Designing a nanobody against a DUF402 protein

A tryptophan sits on one strand of this target, a DUF402 domain-containing protein from Actinomycetes. Around it lie other aromatic side chains and loops rich in acidic residues. This is the site for a 121-residue nanobody.

Target sequence: MTRWFRTYWDEEDIWFYFEVDADGWVNRQVELRGPDGIPIVAASLTEWQQAQAAGRLSQYEATYGLTAESPVQEWDGYEPHALTAAEFEDVWNRARRHLRSNH

Starting nanobody: QVQLQESGGGVVGPGGSLRLACAFSGRTFIIKAMAWFRQTPGEERDFVAAIRLGDGSTSYGDFVEGRFTITRDNAKNTVNLQMNFLKPEDTADYYCAASREVEVSSPGLYWGQGTQVTVSS

Predicted starting complex, target first:
Amino acid sequence: MTRWFRTYWDEEDIWFYFEVDADGWVNRQVELRGPDGIPIVAASLTEWQQAQAAGRLSQYEATYGLTAESPVQEWDGYEPHALTAAEFEDVWNRARRHLRSNH
Amino acid sequence: QVQLQESGGGVVGPGGSLRLACAFSGRTFIIKAMAWFRQTPGEERDFVAAIRLGDGSTSYGDFVEGRFTITRDNAKNTVNLQMNFLKPEDTADYYCAASREVEVSSPGLYWGQGTQVTVSS
């Protein structure tokens, strides 16, 4: 079952937002930096794969970043805070709008 | 944080082989690439090999000349460096590094403690 959560990385002052599939892989990811929550990443694994197949991977990554490249089962030392699907979608849409405008 | 532990260093004769391993753990969701560097006393660290965790693409330093292979073992959260046809000039401390960026560059690297490789002539 798909699940959504966020976790804070204090070293870089970044909130990570994750959409995770049943196998523990990240499908979509948002990263917000600082107290104002400035988006720096809003990436989809599906879009990444499409960009790779289209030969546009560098442009995609420069604009939207990357999703995590290990499954959640391998992660350690983080505190997850559960989200609803709607909460994640709101953050995703705002971050995507921001990154498209500022590329 | 991300923790790195190297293993597999040792002493080998010319033409021999060694397999280095680097186990990485912790907040691995921040890591996009893994790499190996090597260093001899009095010199800067030389790039040996890198692997992008997402697509598995690899790159190598020119001196490798096809002798080394970097791979990722997804089941164990481990990156390996297979070193074949070793030469005395491959003698160095070998360091595993984890990168927050897809391109391996300083200062975005987390470093292991290093493992010594000695190729005796």
């Amino acid at each position: 079952m798909t699940r959504w959560f966020r976790t804070y990385w204090d070293e870089e002052d970044i909130w990570f937002y994750f959409e995770v599939d049943a196998d523990g892989w990240v499908n979509r990811q948002v990263e917000l930096r600082g107290p104002d929550g400035i988006p720096i990443v809003a990436a989809s694994l599906t879009e990444w794969q499409q960009a790779q197949a289209a030969g546009r991977l560098s442009q995609y990554e420069a604009t939207y970043g990357l999703t995590a490249e290990s499954p959640v089962q391998e992660w350690d030392g983080y505190e997850p805070h559960a989200l609803t699907a709607a909460e994640f979608e709101d953050v995703w849409n705002r971050a995507r709008r921001h990154l498209r405008s500022n590329h | 944080q991300v923790q790195l532990q190297e293993s597999g260093g040792g002493v080998v004769g010319p033409g021999g082989s060694l397999r280095l391993a680097c186990a990485f753990s912790g907040r691995t969701f921040i890591i996009k690439a893994m790499a190996w560097f090597r260093q001899t006393p009095g010199e800067e660290r030389d790039f040996v090999a890198a692997i992008r965790l997402g697509d598995g693409s690899t790159s190598y330093g020119d001196f490798v000349e096809g002798r080394f292979t970097i791979t990722r073992d997804n089941a164990k959260n481990t990156v390996n460096l297979q070193m074949n046809f070793l030469k005395p000039e491959d003698t160095a401390d070998y360091y595993c590094a984890a990168s927050r960026e897809v391109e391996v560059s300083s200062p975005g690297l987390y470093w292991g403690q290093g493992t010594q490789v000695t190729v005796s002539s």

All structures and binding outcomes here are computational estimates, and none has been measured. Numbering runs sequentially along each chain, without an antibody scheme. Each variant is compared with the parent sequence, meaning the best design so far, and substitutions are always in the binder.

Q: What happens with R to Y at position 27 and I to F at position 30, both in CDR1?

A: The pair is predicted to diminish binding. Binder Y27 lies against target W9, G77 and Y78, but lacks the arginine's salt bridge to D10 and backbone hydrogen bond with D76. Binder F30 touches target W9 and F16, as the isoleucine does. The lost polar contacts may matter, though neither substitution is tested alone.

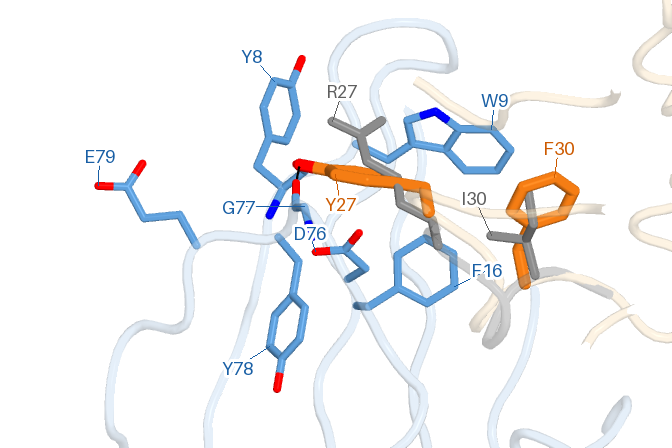
R to Y at 27 and I to F at 30, with old side chains gray, new ones orange, and target residues including W9, F16 and D76 blue. Only one of the repeated predictions is pictured each time, with dashes for its possible hydrogen bonds; only those that persist from model to model count as bonds in the text.

Q: How about R to Y at position 52 and D to F at position 55, in CDR2?

A: This variant is a poorer predicted binder. Position 52 trades its salt bridge with target E61 for a hydrogen bond and contact with L66. Binder F55 settles against target W48, Q52 and L57, which the aspartate only grazes. The added packing may not repay the lost charge pair.

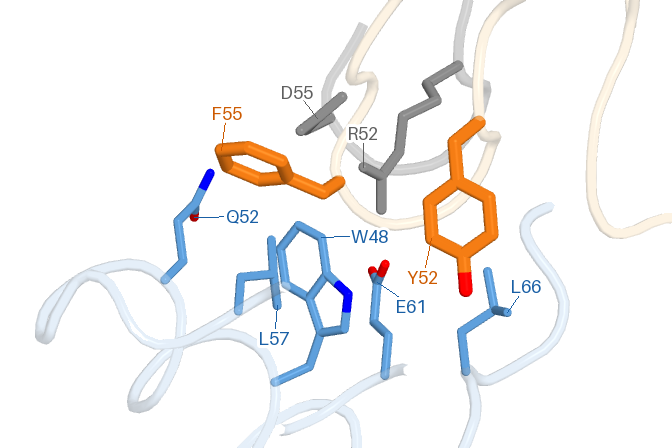
R to Y at 52 and D to F at 55, with target W48, L57, E61 and L66.

Q: What does CDR1 make of T to Y at position 28 and I to Y at position 30?

A: Predicted binding falls sharply, and the model cannot place the binder reliably. In the parent sequence, T28 hydrogen-bonds to target S70, and I30 rests on target W9 and F16. Two bulky rings may simply crowd this stretch.

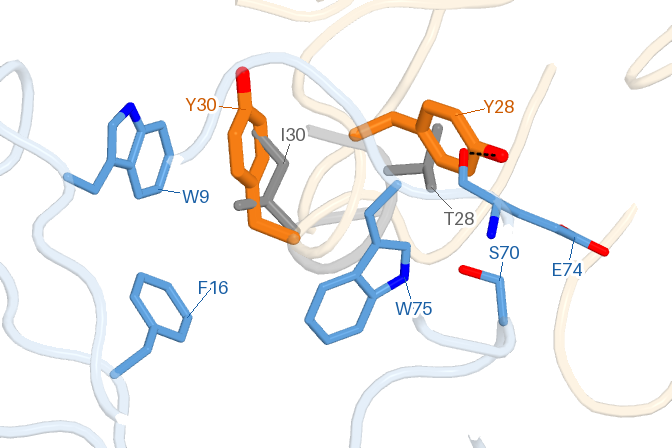
T to Y at 28 and I to Y at 30, with target W9, F16 and S70.

Q: And G to T at position 26, in CDR1?

A: It is predicted to diminish binding. The glycine makes a backbone hydrogen bond with target D76, whereas threonine merely brushes D76 and G77. Glycine can adopt backbone angles that other residues resist, which may be what this bond requires.

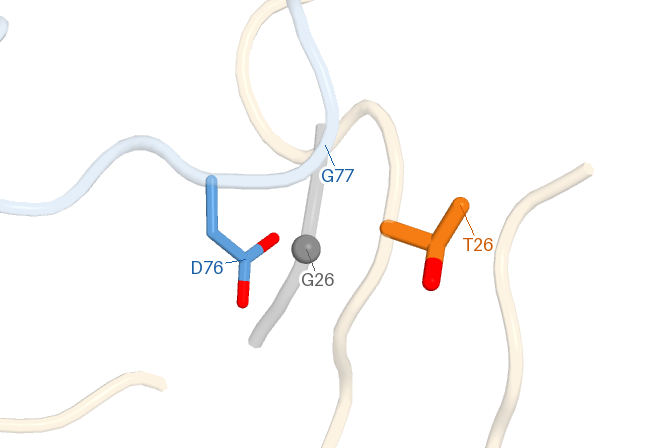
G to T at 26, with target D76 and G77.

Q: What follows from F to H at position 29 and R to K at position 100, in CDR3?

A: The result is a far poorer predicted binder with no dependable bound structure. Binder F29 normally nestles among target T7, F16, F18, W75 and Y78, while binder R100 touches target W9 and pairs with E12. Lysine keeps the charge, so a polar histidine in that aromatic pocket is the likelier problem.

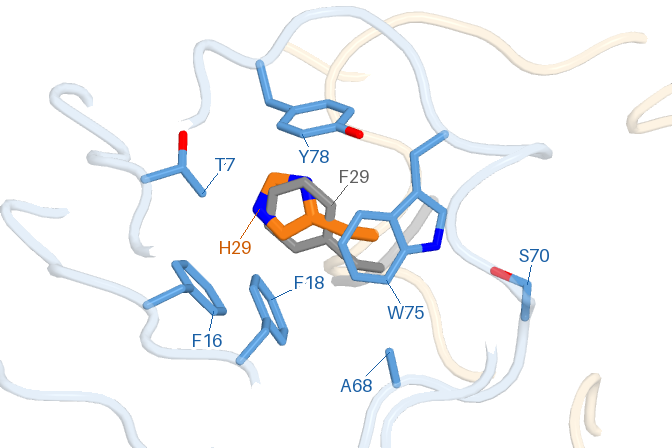
F to H at 29, with target F16, F18, W75 and Y78.

Q: What about L to Y at position 53, in CDR2?

A: This substitution is predicted to boost binding, and it joins the parent sequence. Both side chains lie against target E69, so the direct contact explains little. Elsewhere, binder K32 leaves target L66 for a salt bridge with E31, and binder D55 gains a backbone hydrogen bond to target E61. The ring may help by reseating the loops.

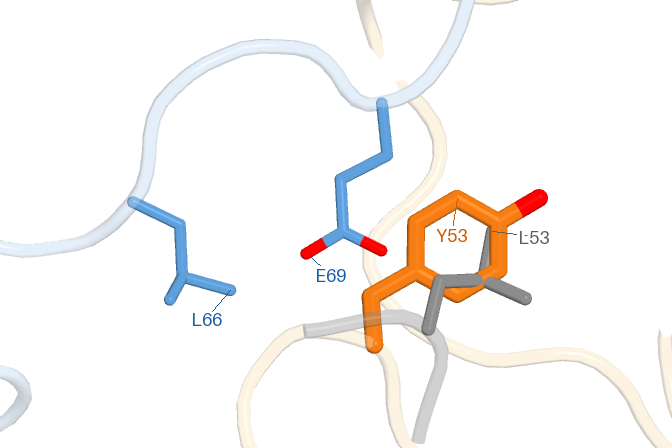
L to Y at 53, with target L66 and E69 and the old binder overlaid on the new pose.

Q: How does F to L at position 29 fare with G to A at position 54?

A: Together they are predicted to diminish binding greatly, leaving the pose unresolved. Leucine is hydrophobic but lacks the flat ring that fits the target's aromatic pocket. Alanine adds a methyl group where the binder backbone hydrogen-bonds to target E69. Either could be responsible.

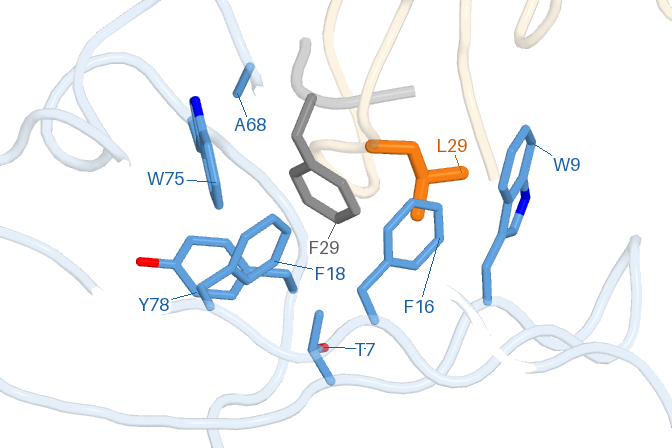
F to L at 29, with target F16, F18, W75 and Y78.

Q: And F to A at position 29 with G to Q at position 54?

A: This is a much poorer predicted binder, again without a trustworthy pose. Alanine would leave the pocket by target F16, F18 and W75 largely empty, while glutamine adds bulk beside target E69.

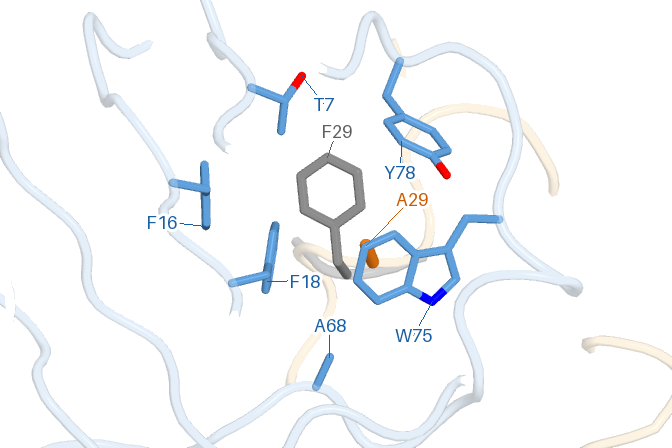
F to A at 29, with target F16, F18, W75 and Y78.

Q: What comes of R to Q at position 27 and R to N at position 100?

A: The variant is a better predicted binder, and both substitutions carry forward. Binder Q27 preserves the arginine's hydrogen bonds to the backbone of target D76 and G77. Binder N100 stays on target W9 but gives up contact with E12, including the salt bridge. The contacts do not explain the gain, but they suggest neither position needs a positive charge.

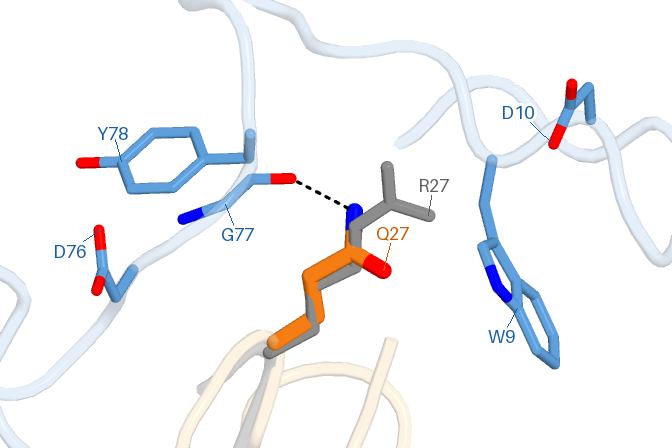
R to Q at 27, with target W9, D76 and G77.

Q: What about D to E at position 55 and S to E at position 106, in CDR3?

A: A boost in binding is predicted, so this becomes the parent sequence. Binder E55 keeps the contact with target L57 and the backbone hydrogen bond to E61. Its longer side chain now also packs against E61, despite their like charges. Position 106 has no lasting target contact before or after, so the added packing is a plausible but unisolated cause.

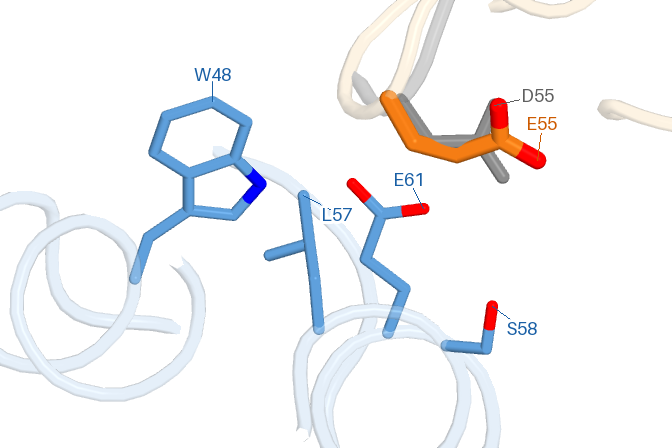
D to E at 55, with target L57 and E61.

Q: How do F to L at position 29 and E to V at position 55 behave?

A: They are predicted to diminish binding steeply, and no reliable complex emerges. Valine has less reach than glutamate toward target L57 and E61. Leucine again removes the pocket's ring, this time with binder G54 intact, which adds to the suspicion that position 29 matters.

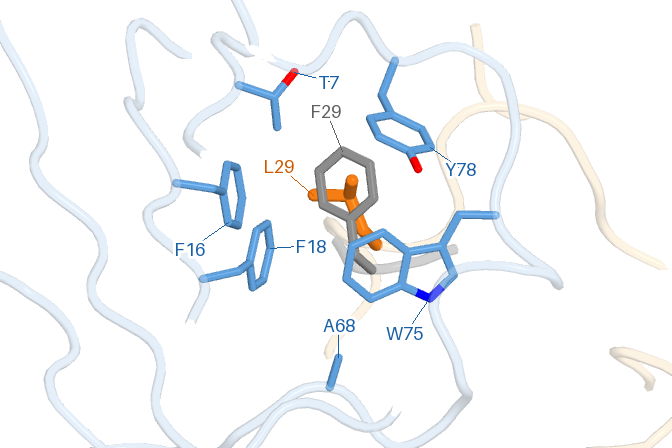
F to L at 29, with target T7, F16, F18 and W75.

Q: What happens with G to L at position 26 and Y to P at position 53?

A: The outcome is a far poorer predicted binder. Binder L26 loses steady contact with the target, and both 26 and 27 lose their backbone bonds with target D76. Binder P53 touches target L66 as well as E69, but binder E55 leaves target L57. The lost backbone pairing echoes the threonine variant, though proline may contribute.

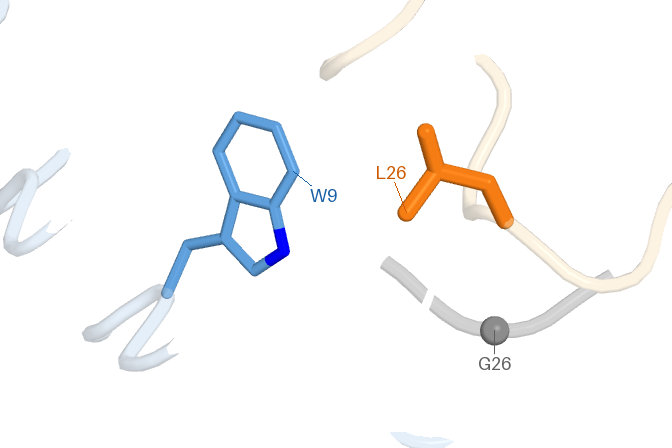
G to L at 26, with target W9 and the old binder overlaid on the new pose.

Q: And F to I at position 29 with K to P at position 32?

A: Predicted binding drops heavily, with no credible placement of the binder. Isoleucine puts a branched chain in place of the pocket's ring. Proline cannot make lysine's salt bridge to target E31, and may also distort CDR1.

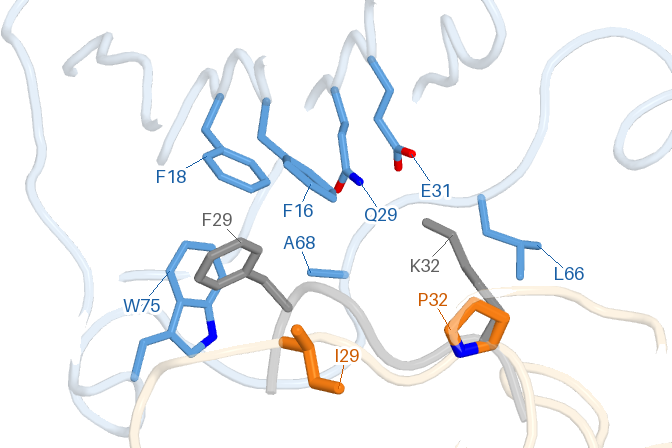
F to I at 29 and K to P at 32, with target F16, F18, E31 and W75 and the variant overlaid on the earlier pose.

Q: What about R to S at position 52 and N to R at position 100?

A: This pair is predicted to diminish binding markedly. Binder S52 loses the salt bridge to target E61 and finds no stable replacement. Binder R100 touches target W9, as asparagine does, without recovering its earlier salt bridge to E12. As with tyrosine at 52, the missing bridge to E61 is a likely cost.

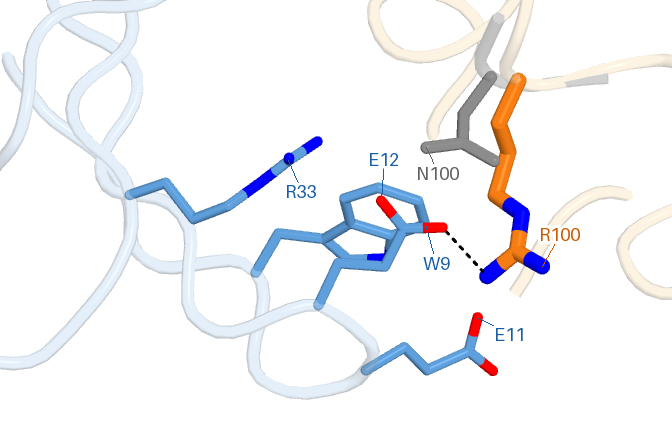
N to R at 100, with target W9, E11, E12 and R33.

Q: How do Q to I at position 27 and G to F at position 54 turn out?

A: They make a much poorer predicted binder. Binder I27 touches target W9 and G77, but glutamine's hydrogen bonds to D76 and G77 disappear. Binder F54 keeps the backbone bond to target E69 and adds packing on E69, L45 and W48. Meanwhile binder G26, T28 and E55 all lose hydrogen bonds, which may outweigh the new hydrophobic contact.

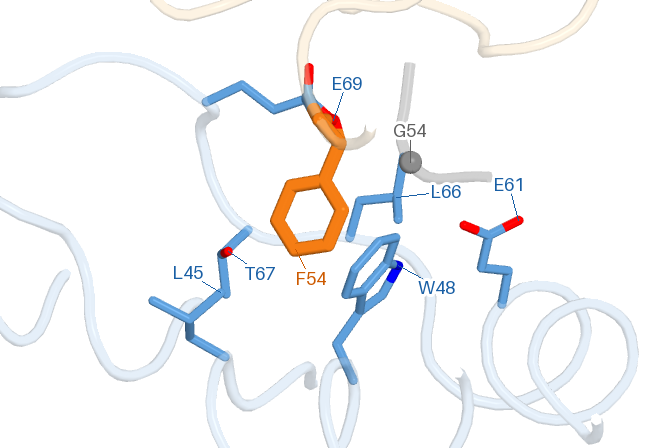
G to F at 54, with target L45, W48 and E69.

Q: What does G to L at position 54 do alone?

A: It is predicted to diminish binding substantially. Leucine rests against target W48 and E69, but glycine's backbone bond to E69 is gone, and binder E55 loses its hold on target E61. A side chain here seems to push CDR2 out of position.

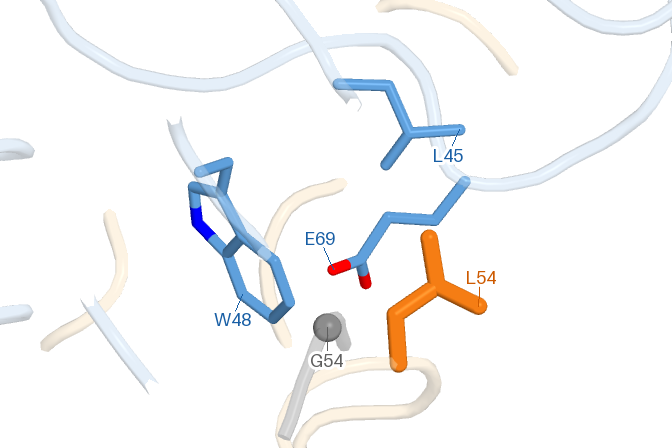
G to L at 54, with target L45, W48 and E69 and the old binder overlaid on the new pose.

Q: What about G to N at position 54 with Y to R at position 110, in CDR3?

A: The variant is a far poorer predicted binder. Binder N54 retains the bond to target E69, adds one to the T67 backbone and touches L66. Binder R110 stays on target W9 like the tyrosine and adds salt bridges to E11 and E12. Yet binder E55 again loses target E61, as it does with F or L at 54, suggesting a shared cause.

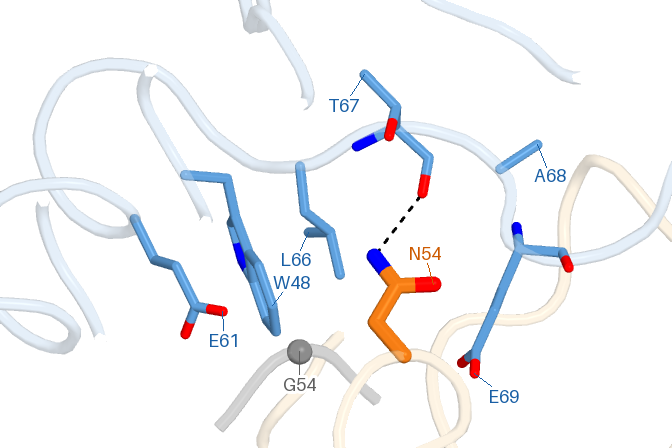
G to N at 54, with target E61, L66, T67 and E69.

Q: What results from K to Y at position 32 and E to R at position 55?

A: Predicted binding is greatly diminished. Binder Y32 swaps the salt bridge with target E31 for hydrogen bonds to Q29 and E31 and contact with L66. Binder R55 leaves target L57 and E61 for W48, T67 and a salt bridge with E69. The whole binder shifts, and CDR1 loses its bonds to target D76 and S70, probably too high a price.

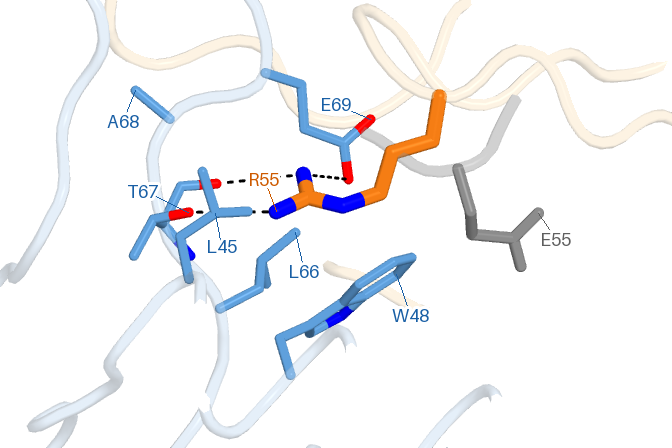
E to R at 55, with target W48, T67 and E69 and the old binder overlaid on the new pose.

The best design carries Q27, Y53, E55, N100 and E106. It is a far better predicted binder than the start, and its interface is modelled with confidence.

Final nanobody: QVQLQESGGGVVGPGGSLRLACAFSGQTFIIKAMAWFRQTPGEERDFVAAIRYGEGSTSYGDFVEGRFTITRDNAKNTVNLQMNFLKPEDTADYYCAASNEVEVSEPGLYWGQGTQVTVSS

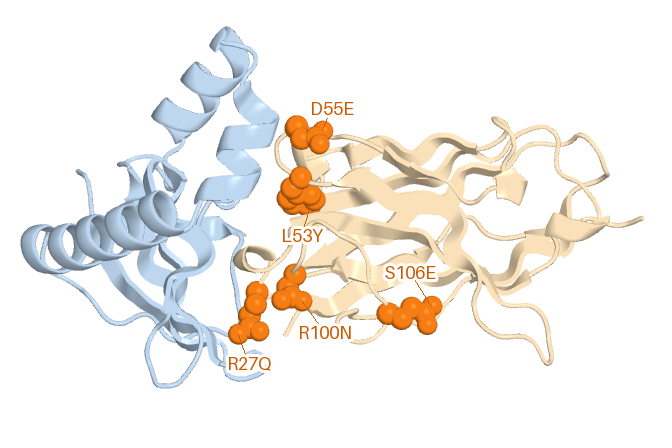
The final complex, with the target pale blue, the binder pale orange, and side chains that differ from the start as orange spheres.

In CDR1, the predictions favor F29 in the target's aromatic pocket. Every variant replacing it loses a reliable pose, although each also carries a second substitution. They favor G26 and Q27 pairing with the backbone of target D76, a small hydrogen-bonding T28 at target S70, hydrophobic I30 on target W9 and F16, and positive K32 at target E31.

In CDR2, they favor positive R52 at target E61, aromatic Y53 on target E69, glycine at 54, and E55 along target L57 and E61. In CDR3, neutral N100 and Y110 against target W9 suffice. The predictions argue against adding side chains at 26 or 54, and against extra bulk or new salt bridges that come at the expense of the backbone hydrogen bonds to target D76 and E61.